Editing a nanobody against a 2Fe-2S ferredoxin-type protein

The target is a 2Fe-2S ferredoxin-type domain-containing protein from Hymenobacteraceae: MPNLVVQNLANRVVKVAQGQTLLKALQADYIDWMHACGAKGRCTTCRLVVVEGLQHFGPLTESEEKCRAKGRLNDNERLACQCTLTGGDAIGLVPEQTKLPHLTYTD

Our starting nanobody and first reference, numbered sequentially along the chain, is: QLQLVESGGGLVQAGGSMRLSCAASGSIDHYLFGWHRQAPGKQRELVAAIFGSFTDYDDSVKGRFTISRDNTKNTVYLQMNSLKVEDTAVYYCARNSYRNYKEEFYWGQGTQVTVSS

Computed backbone of the complex, before any changes:
């Protein structure tokens, strides 16, 4: 079972089940994460910046491809509500713009 | 108890403009606010979101709609320009803090926007 490490949440380790989206895994581990469109891939508020292990993510979804084509999603970013881990562990960050005020970030 | 009250809706011709307001009974700082809309027979969908200085728009309205806020009036706005018949819907203001690992929206009662040709 791959692990996601959220580096700027004090290196919090989150287990990601096969086929589980990162957002579902984060929620199951009681981590608040912004997702304004309701996890439909129509917004970028659920963005994760990937520090390491980008090759371990499942393929881009159609929603992610659309966001990237429009310049709303960078090459090192995935939408947590859309993406999965299939090939191993990853390290990611919460973007500055979507940090929640009730959480303490370590960067 | 938090209250969100939308206003500014009505009838407008295609190509026209309209500004919606969402007055909150408390501070709007530190919360994500969104304008959502629900057309007949469709699900409620996010149109625009604002959080601090960060904004995000659905592709169907980007370049035509602008979300903004006035913290001194505890009010969130949606400026809608170049309106199309497809923009006809009930528009809802919503707030979320994303506390407690769940999606918990506080909703206004909505304001009708009707765009005629």
């Amino acid at each position: 079972m791959p692990n996601l490490v959220v580096q700027n949440l004090a290196n919090r380790v989150v287990k990601v089940a096969q086929g589980q989206t990162l957002l579902k895994a984060l929620q199951a581990d009681y981590i608040d994460w912004m997702h304004a469109c309701g996890a439909k891939g129509r917004c970028t508020t659920c963005r994760l910046v990937v520090v390491e292990g980008l090759q371990h993510f499942g393929p881009l979804t159609e929603s992610e491809e659309k966001c990237r084509a429009k310049g709303r999603l960078n090459d090192n970013e995935r939408l947590a509500c859309q993406c999965t881990l299939t090939g191993g562990d990853a390290i990611g960050l919460v973007p500055e713009q979507t940090k929640l005020p009730h959480l303490t970030y370590t960067d | 108890q938090l209250q969100l009250v939308e206003s500014g809706g009505g009838l407008v011709q295609a190509g026209g403009s309209m500004r919606l307001s969402c007055a909150a009974s408390g501070s709007i700082d530190h919360y994500l606010f969104g304008w959502h809309r629900q057309a007949p027979g469709k699900q409620r969908e996010l149109v625009a979101a604002i959080f601090g200085s960060f904004t995000d728009y659905d592709d169907s309205v980007k370049g035509r709609f602008t979300i903004s806020r006035d913290n001194t009036k505890n009010t969130v706005y949606l400026q809608m320009n170049s309106l199309k018949v497809e923009d006809t819907a009930v528009y809802y203001c919503a707030r979320n803090s994303y506390r407690n690992y769940k999606e918990e929206f506080y909703w206004g009662q909505g304001t009708q926007v009707t765009v005629s040709s």

All structures and outcomes here are computed predictions, not measurements.

1. We begin with H30N/E103K, which ranks far lower than the reference. In the starting binder, His30 rests on target Pro101 and Glu103 on target His35. The variant cannot be placed reliably on the target, and this round cannot separate the two edits.

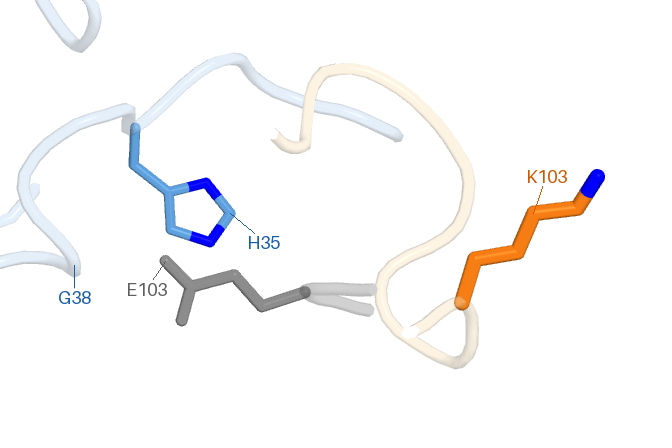
E103K near target His35 and Gly38, overlaid on the earlier pose, with the old side chain gray, the new one orange and target residues blue. Dashes in these pictures mark polar contacts in a single prediction; the text counts only contacts that most of the models share.

2. Next, L32I/Y98T underperforms badly in silico. Binder Leu32 normally lies against target Met34 and Ala36, while binder Tyr98 touches target Met34, His35 and Leu100 and hydrogen-bonds to the Ala36 backbone. Two beta-branched replacements may fit this largely nonpolar patch poorly, but no dependable pose emerges.

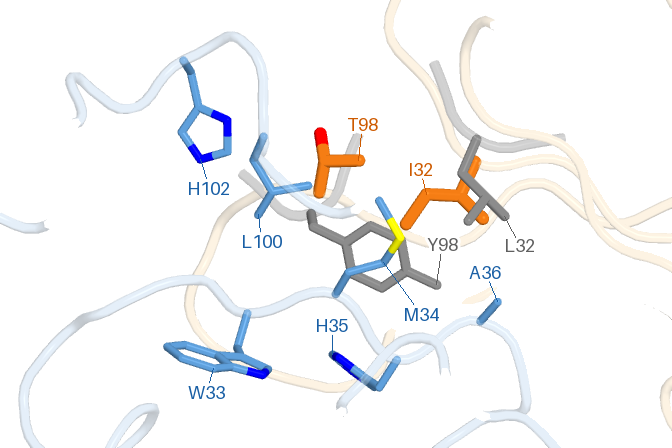
L32I/Y98T with target Met34, His35, Ala36 and Leu100.

3. E103K alone ranks lower. The glutamate's contact with target His35 disappears, and the lysine finds no lasting partner. Binder Tyr98 trades target His35 for His102, and hydrogen bonds to target Thr44 and Arg72 are lost, suggesting that the charge reversal disturbs more than its own neighbourhood.

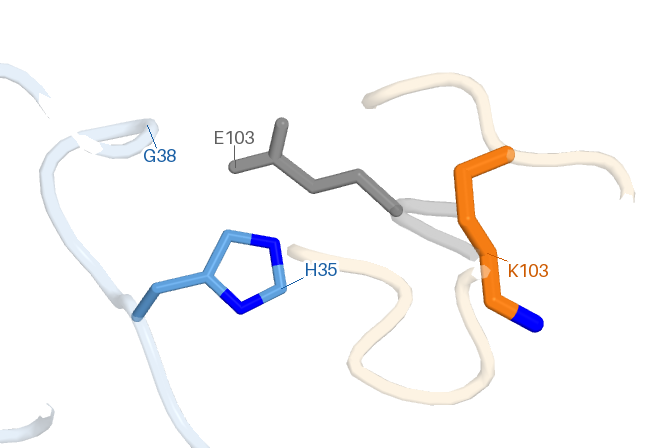
E103K beside target His35 and Gly38.

4. With R99F, the design ranks far lower. Binder Arg99 leans on target His102 in the reference, whereas the variant has no convincing placement. A rigid, nonpolar ring may be a poor substitute for a flexible, charged chain in this CDR3 loop.

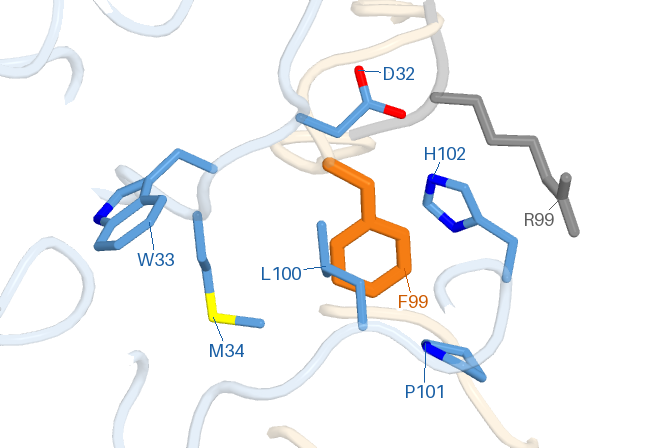
R99F overlaid on the earlier pose, near target Asp32 and His102.

5. Y101G outperforms the reference in silico and replaces it. The binder gives up ring packing against target Tyr30 but keeps its backbone hydrogen bond to target Asp32. Binder Tyr98 now touches target Asp32 and exchanges its bond to Ala36 for bonds to His35 and His102, while binder Arg99 leaves that last histidine. Glycine's flexibility may let the loop settle more favorably.

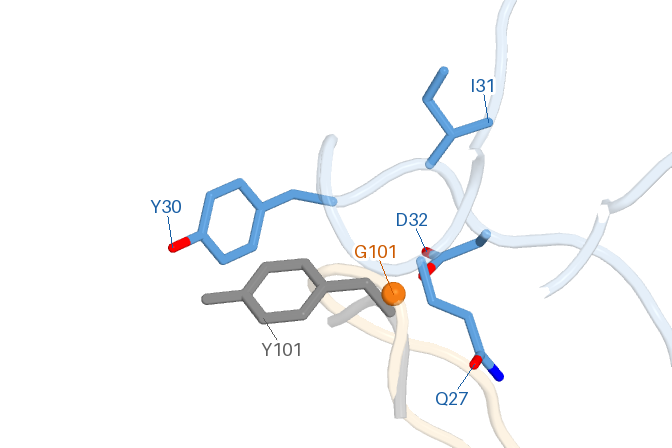
Y101G with target Gln27, Tyr30, Ile31 and Asp32.

6. On this new reference, E103K ranks lower. The lysine keeps contact with target His35 and even hydrogen-bonds to its backbone, and binder Arg99 engages target His102. These gains don't explain the decline; perhaps the charge matters more.

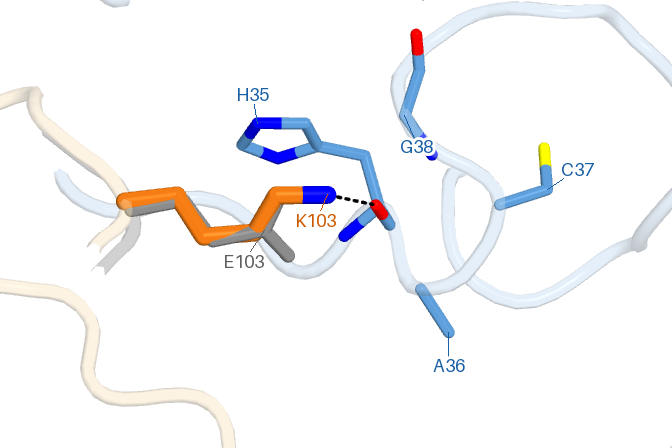
E103K alongside target His35 through Gly38.

7. N96Q ranks about level and is not kept. Binder Asn96 only grazes target Ala36, whereas the longer glutamine lies against it and bonds to its backbone. The added reach brings no evident predicted benefit.

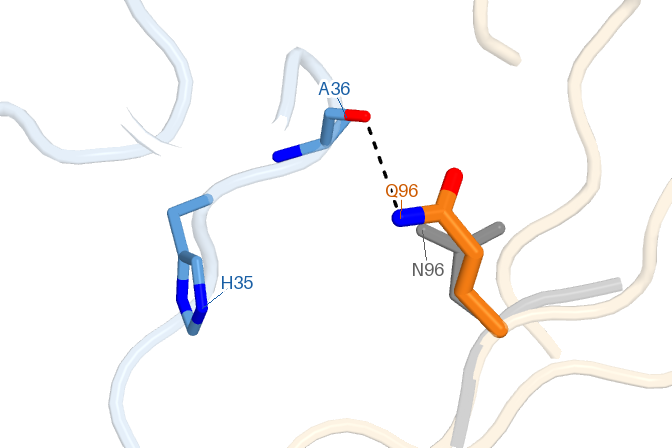
N96Q near target His35 and Ala36.

8. The pair D29S/E103K ranks far lower. Binder position 29 has no persistent target contact either way, and position 103 still touches target His35, so contacts leave the drop unexplained. It exceeds that of E103K alone, hinting that losing another negative charge adds a cost.

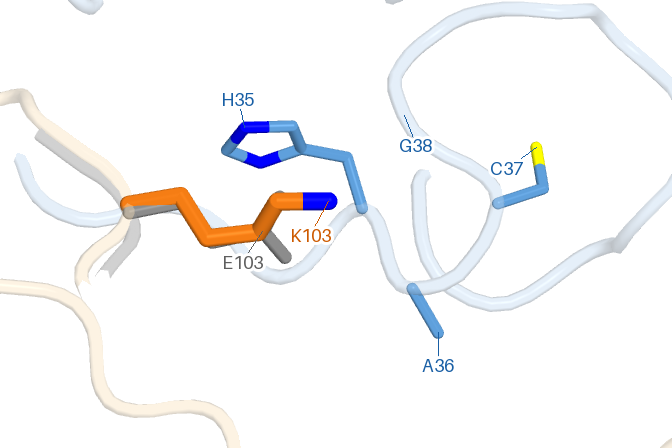
E103K with target His35, Ala36, Cys37 and Gly38.

9. Y98I underperforms by a wide margin in silico. The reference's Tyr98 spans target Asp32, Met34, His35 and Leu100, with hydrogen bonds to His35 and His102. Isoleucine yields no trustworthy pose, which suggests that hydrophobicity alone cannot replace the broad ring and its hydroxyl.

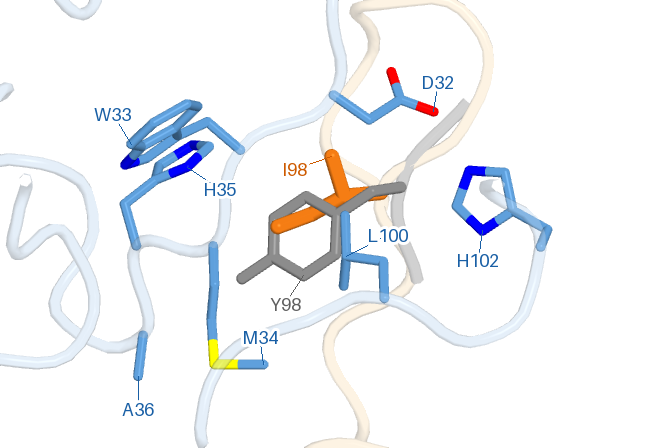
Y98I among target Asp32, Met34, His35, Leu100 and His102.

10. In this round, L32D/N100D ranks far lower. The first edit puts a charge where leucine met target Met34 and Ala36. The second puts an acid where the binder's backbone bonds to target Asp32, itself acidic. Either could be unfavorable, but the complex is too uncertain to tell us.

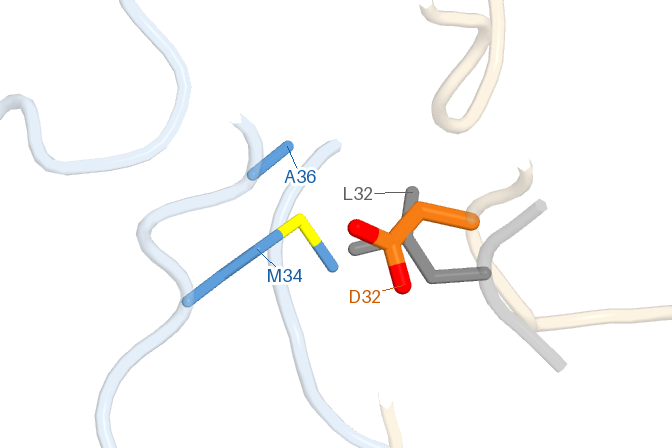
L32D facing target Met34 and Ala36.

11. Y98Q ranks far below the reference. Glutamine retains the contact with target His35 and the backbone bond to His102, but loses the packing on Asp32, Met34 and Leu100 and the bond to His35. Binder Arg99 also loses its backbone bond to target Asp32. A polar tip apparently cannot stand in for the aromatic surface.

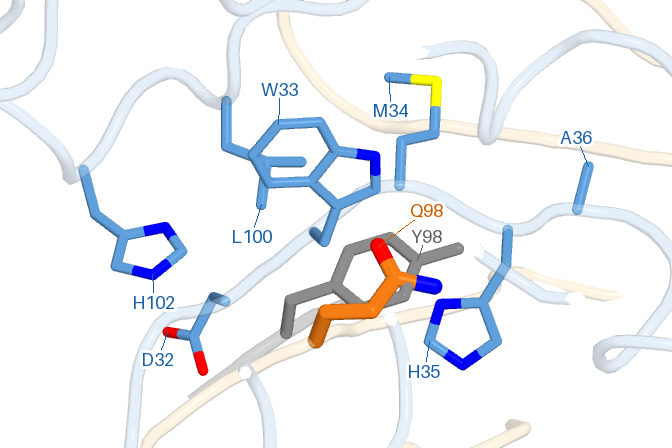
Y98Q amid target Asp32, Met34, His35, Leu100 and His102.

12. H30N/G52R ranks higher and becomes the reference. Binder Asn30 sits on target Pro101 as histidine did, and Arg52 in CDR2 brushes the same proline, where glycine made no regular contact. Binder Phe54 loses contact with target Thr45. These small shifts don't clearly explain the gain, and we cannot credit either edit alone.

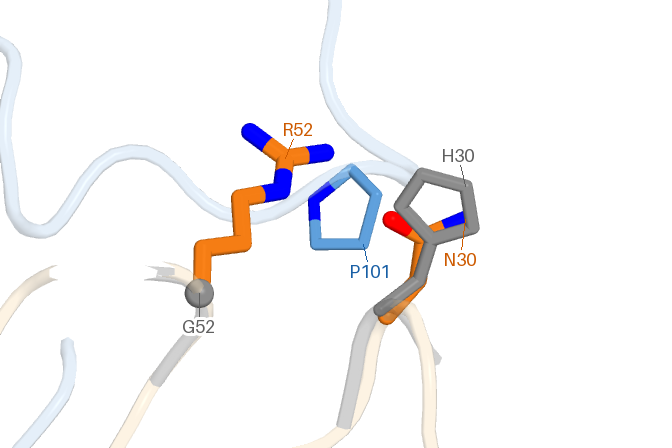
H30N/G52R around target Pro101.

13. G101R/F105S leaves the ranking essentially unchanged, so the reference stays. Binder Arg101 preserves the backbone bond to target Asp32 and adds packing on Tyr30 and a bond to the Gln27 backbone. Binder position 105 has no steady partner before or after. Gains may be offset at binder Tyr98, which bonds to target Ala36 but loses its packing on Asp32 and Trp33 and its bond to His102.

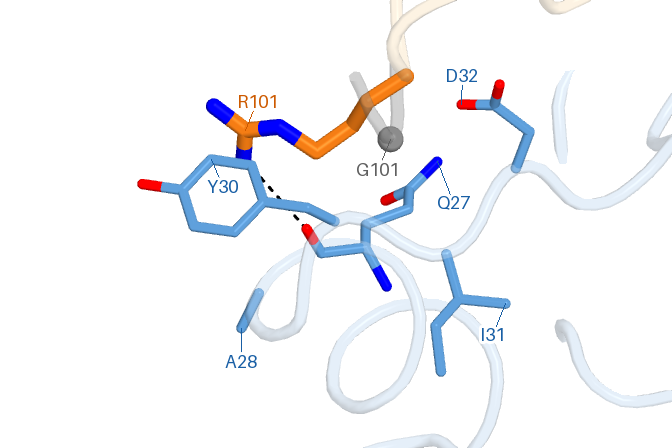
G101R near target Gln27, Tyr30 and Asp32.

14. D56Q underperforms in silico. Asp56, in the binder's CDR2, touches target Cys43, hydrogen-bonds to Thr44 and forms a salt bridge with Arg72. Neutral glutamine keeps the packing and hydrogen bonds but forfeits the bridge, pointing to the negative charge as the useful feature.

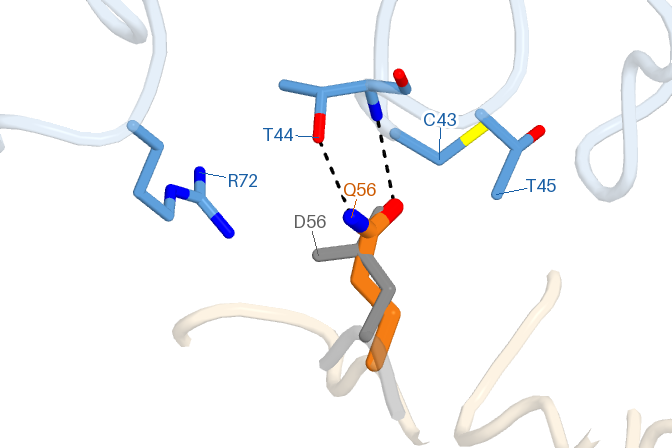
D56Q with target Cys43, Thr44, Thr45 and Arg72.

15. With D56T/G101V, the design ranks far lower. No reliable arrangement is found. Threonine cannot reproduce the salt bridge to target Arg72, and valine may restrict the binder backbone that bonds to target Asp32, though their shares of the loss are unknown.

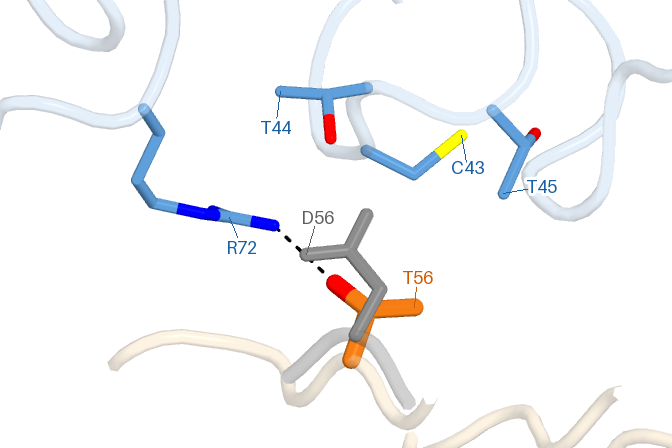
D56T beside target Cys43, Thr44, Thr45 and Arg72.

16. N100G/G101Y ranks lower. The restored tyrosine meets target Tyr30 again, and binder Gly100 just skims target Gln27. However, binder positions 99, 100 and 101 all lose their backbone bonds to target Asp32. Ring packing seems poor compensation for that grip on the acid.

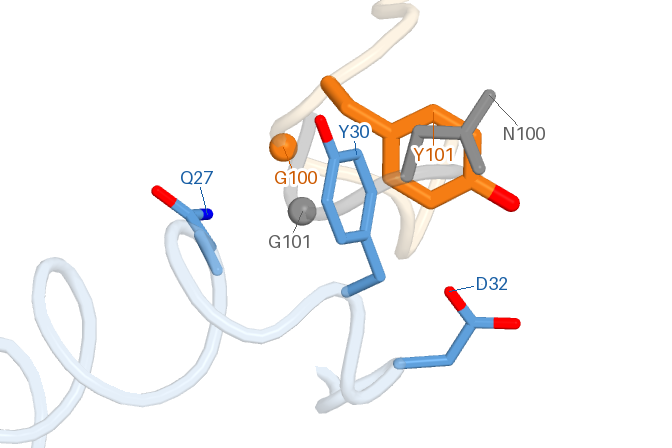
N100G/G101Y near target Gln27, Tyr30 and Asp32, with the old binder overlaid on the new pose.

17. Y98A/G101Y underperforms heavily in silico. Of binder Tyr98's contacts, alanine keeps only the backbone bond to target His102. Binder Tyr101 reaches target Tyr30, but it and binder Arg99 no longer bond to target Asp32. Losing the ring at 98 probably hurts, as in rounds 9 and 11, though both edits may contribute.

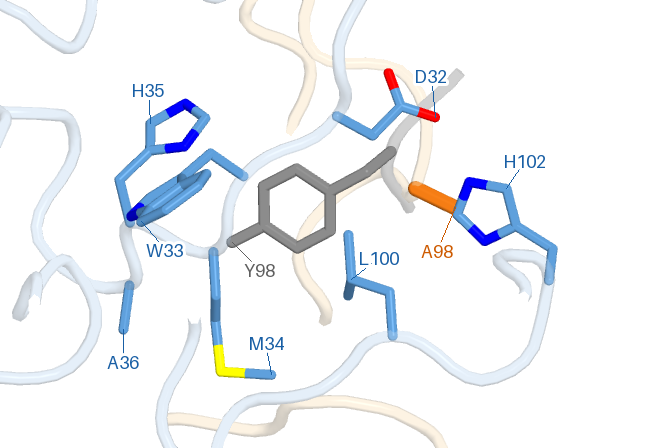
Y98A among target Asp32, Met34, His35, Leu100 and His102.

18. N96E roughly ties with the reference and is not carried forward. Like asparagine, glutamate makes only glancing contact with target Ala36. Binder Glu103 gains a hydrogen bond to target His35 while binder Tyr98 leaves target Trp33, with little apparent net effect.

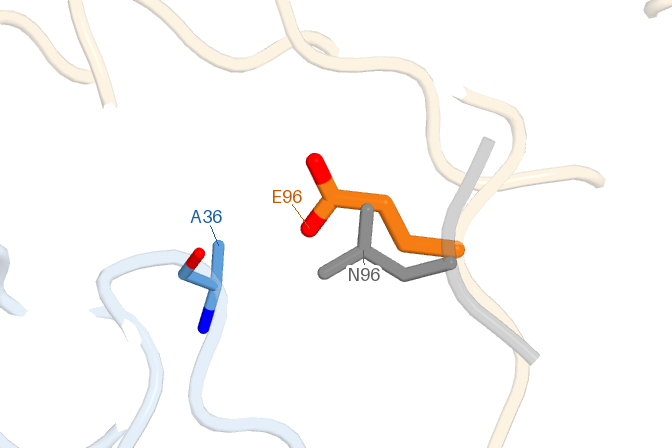
N96E next to target Ala36.

19. S97D ranks higher and is adopted. Neither serine nor aspartate holds a contact with the target, but neighbouring binder Asn96 now bonds to the backbone of target Ala36, while binder Tyr98 loses target Trp33. The benefit may be indirect, through loop shape or overall charge.

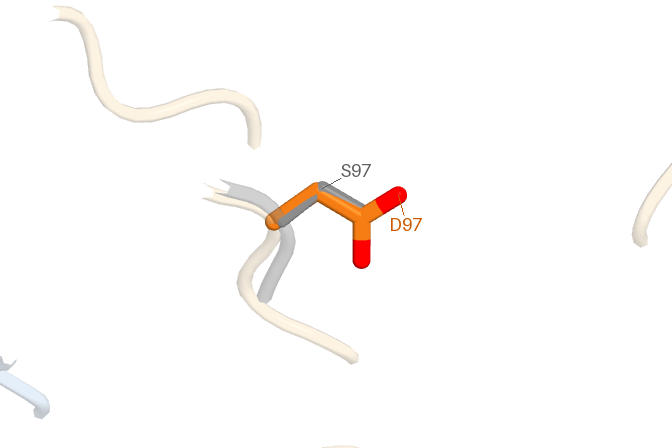
S97D, with no target residue near enough to draw.

The best design therefore carries H30N/G52R/S97D/Y101G. It ranks far higher than the start, and its interface is predicted with confidence. Its sequence is: QLQLVESGGGLVQAGGSMRLSCAASGSIDNYLFGWHRQAPGKQRELVAAIFRSFTDYDDSVKGRFTISRDNTKNTVYLQMNSLKVEDTAVYYCARNDYRNGKEEFYWGQGTQVTVSS

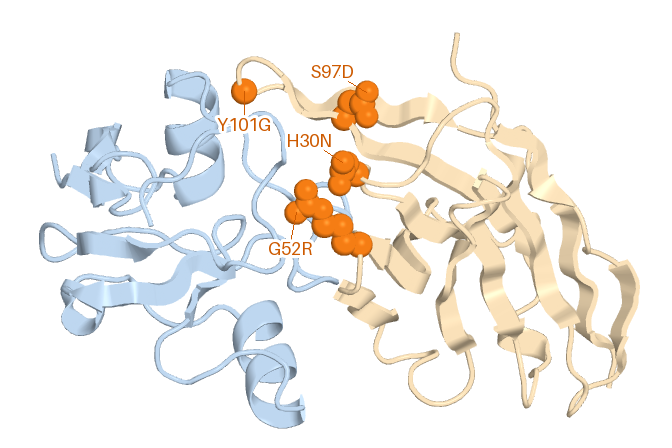
The whole final complex, with the target pale blue, the binder pale orange and side chains that differ from the start as orange spheres.

So what does this target want? In CDR3, the predictions favor tyrosine at 98, spread across target Asp32, Met34, His35 and Leu100. They also favor a loop whose backbone at 99 to 101 bonds to target Asp32. Glycine suits binder position 101, though arginine is tolerated alongside F105S. Aspartate is preferred at 97 and glutamate over lysine at 103, while 96 accepts asparagine, glutamine or glutamate.

Elsewhere, the models pair binder acids with target arginines: Asp56 and Asp59 with Arg72, and Glu45 and Asp58 with Arg42, although of these only Asp56 is edited here. Nonpolar binder residues Leu32, Leu46 and Phe51 cover the patch around target Met34 and Ala36, and binder Asn30 and Arg52 are favored as a pair near target Pro101.

The predictions argue against smaller, nonaromatic residues at binder position 98, phenylalanine at 99, lysine at 103, removing the charge at 56, and loop changes that release target Asp32.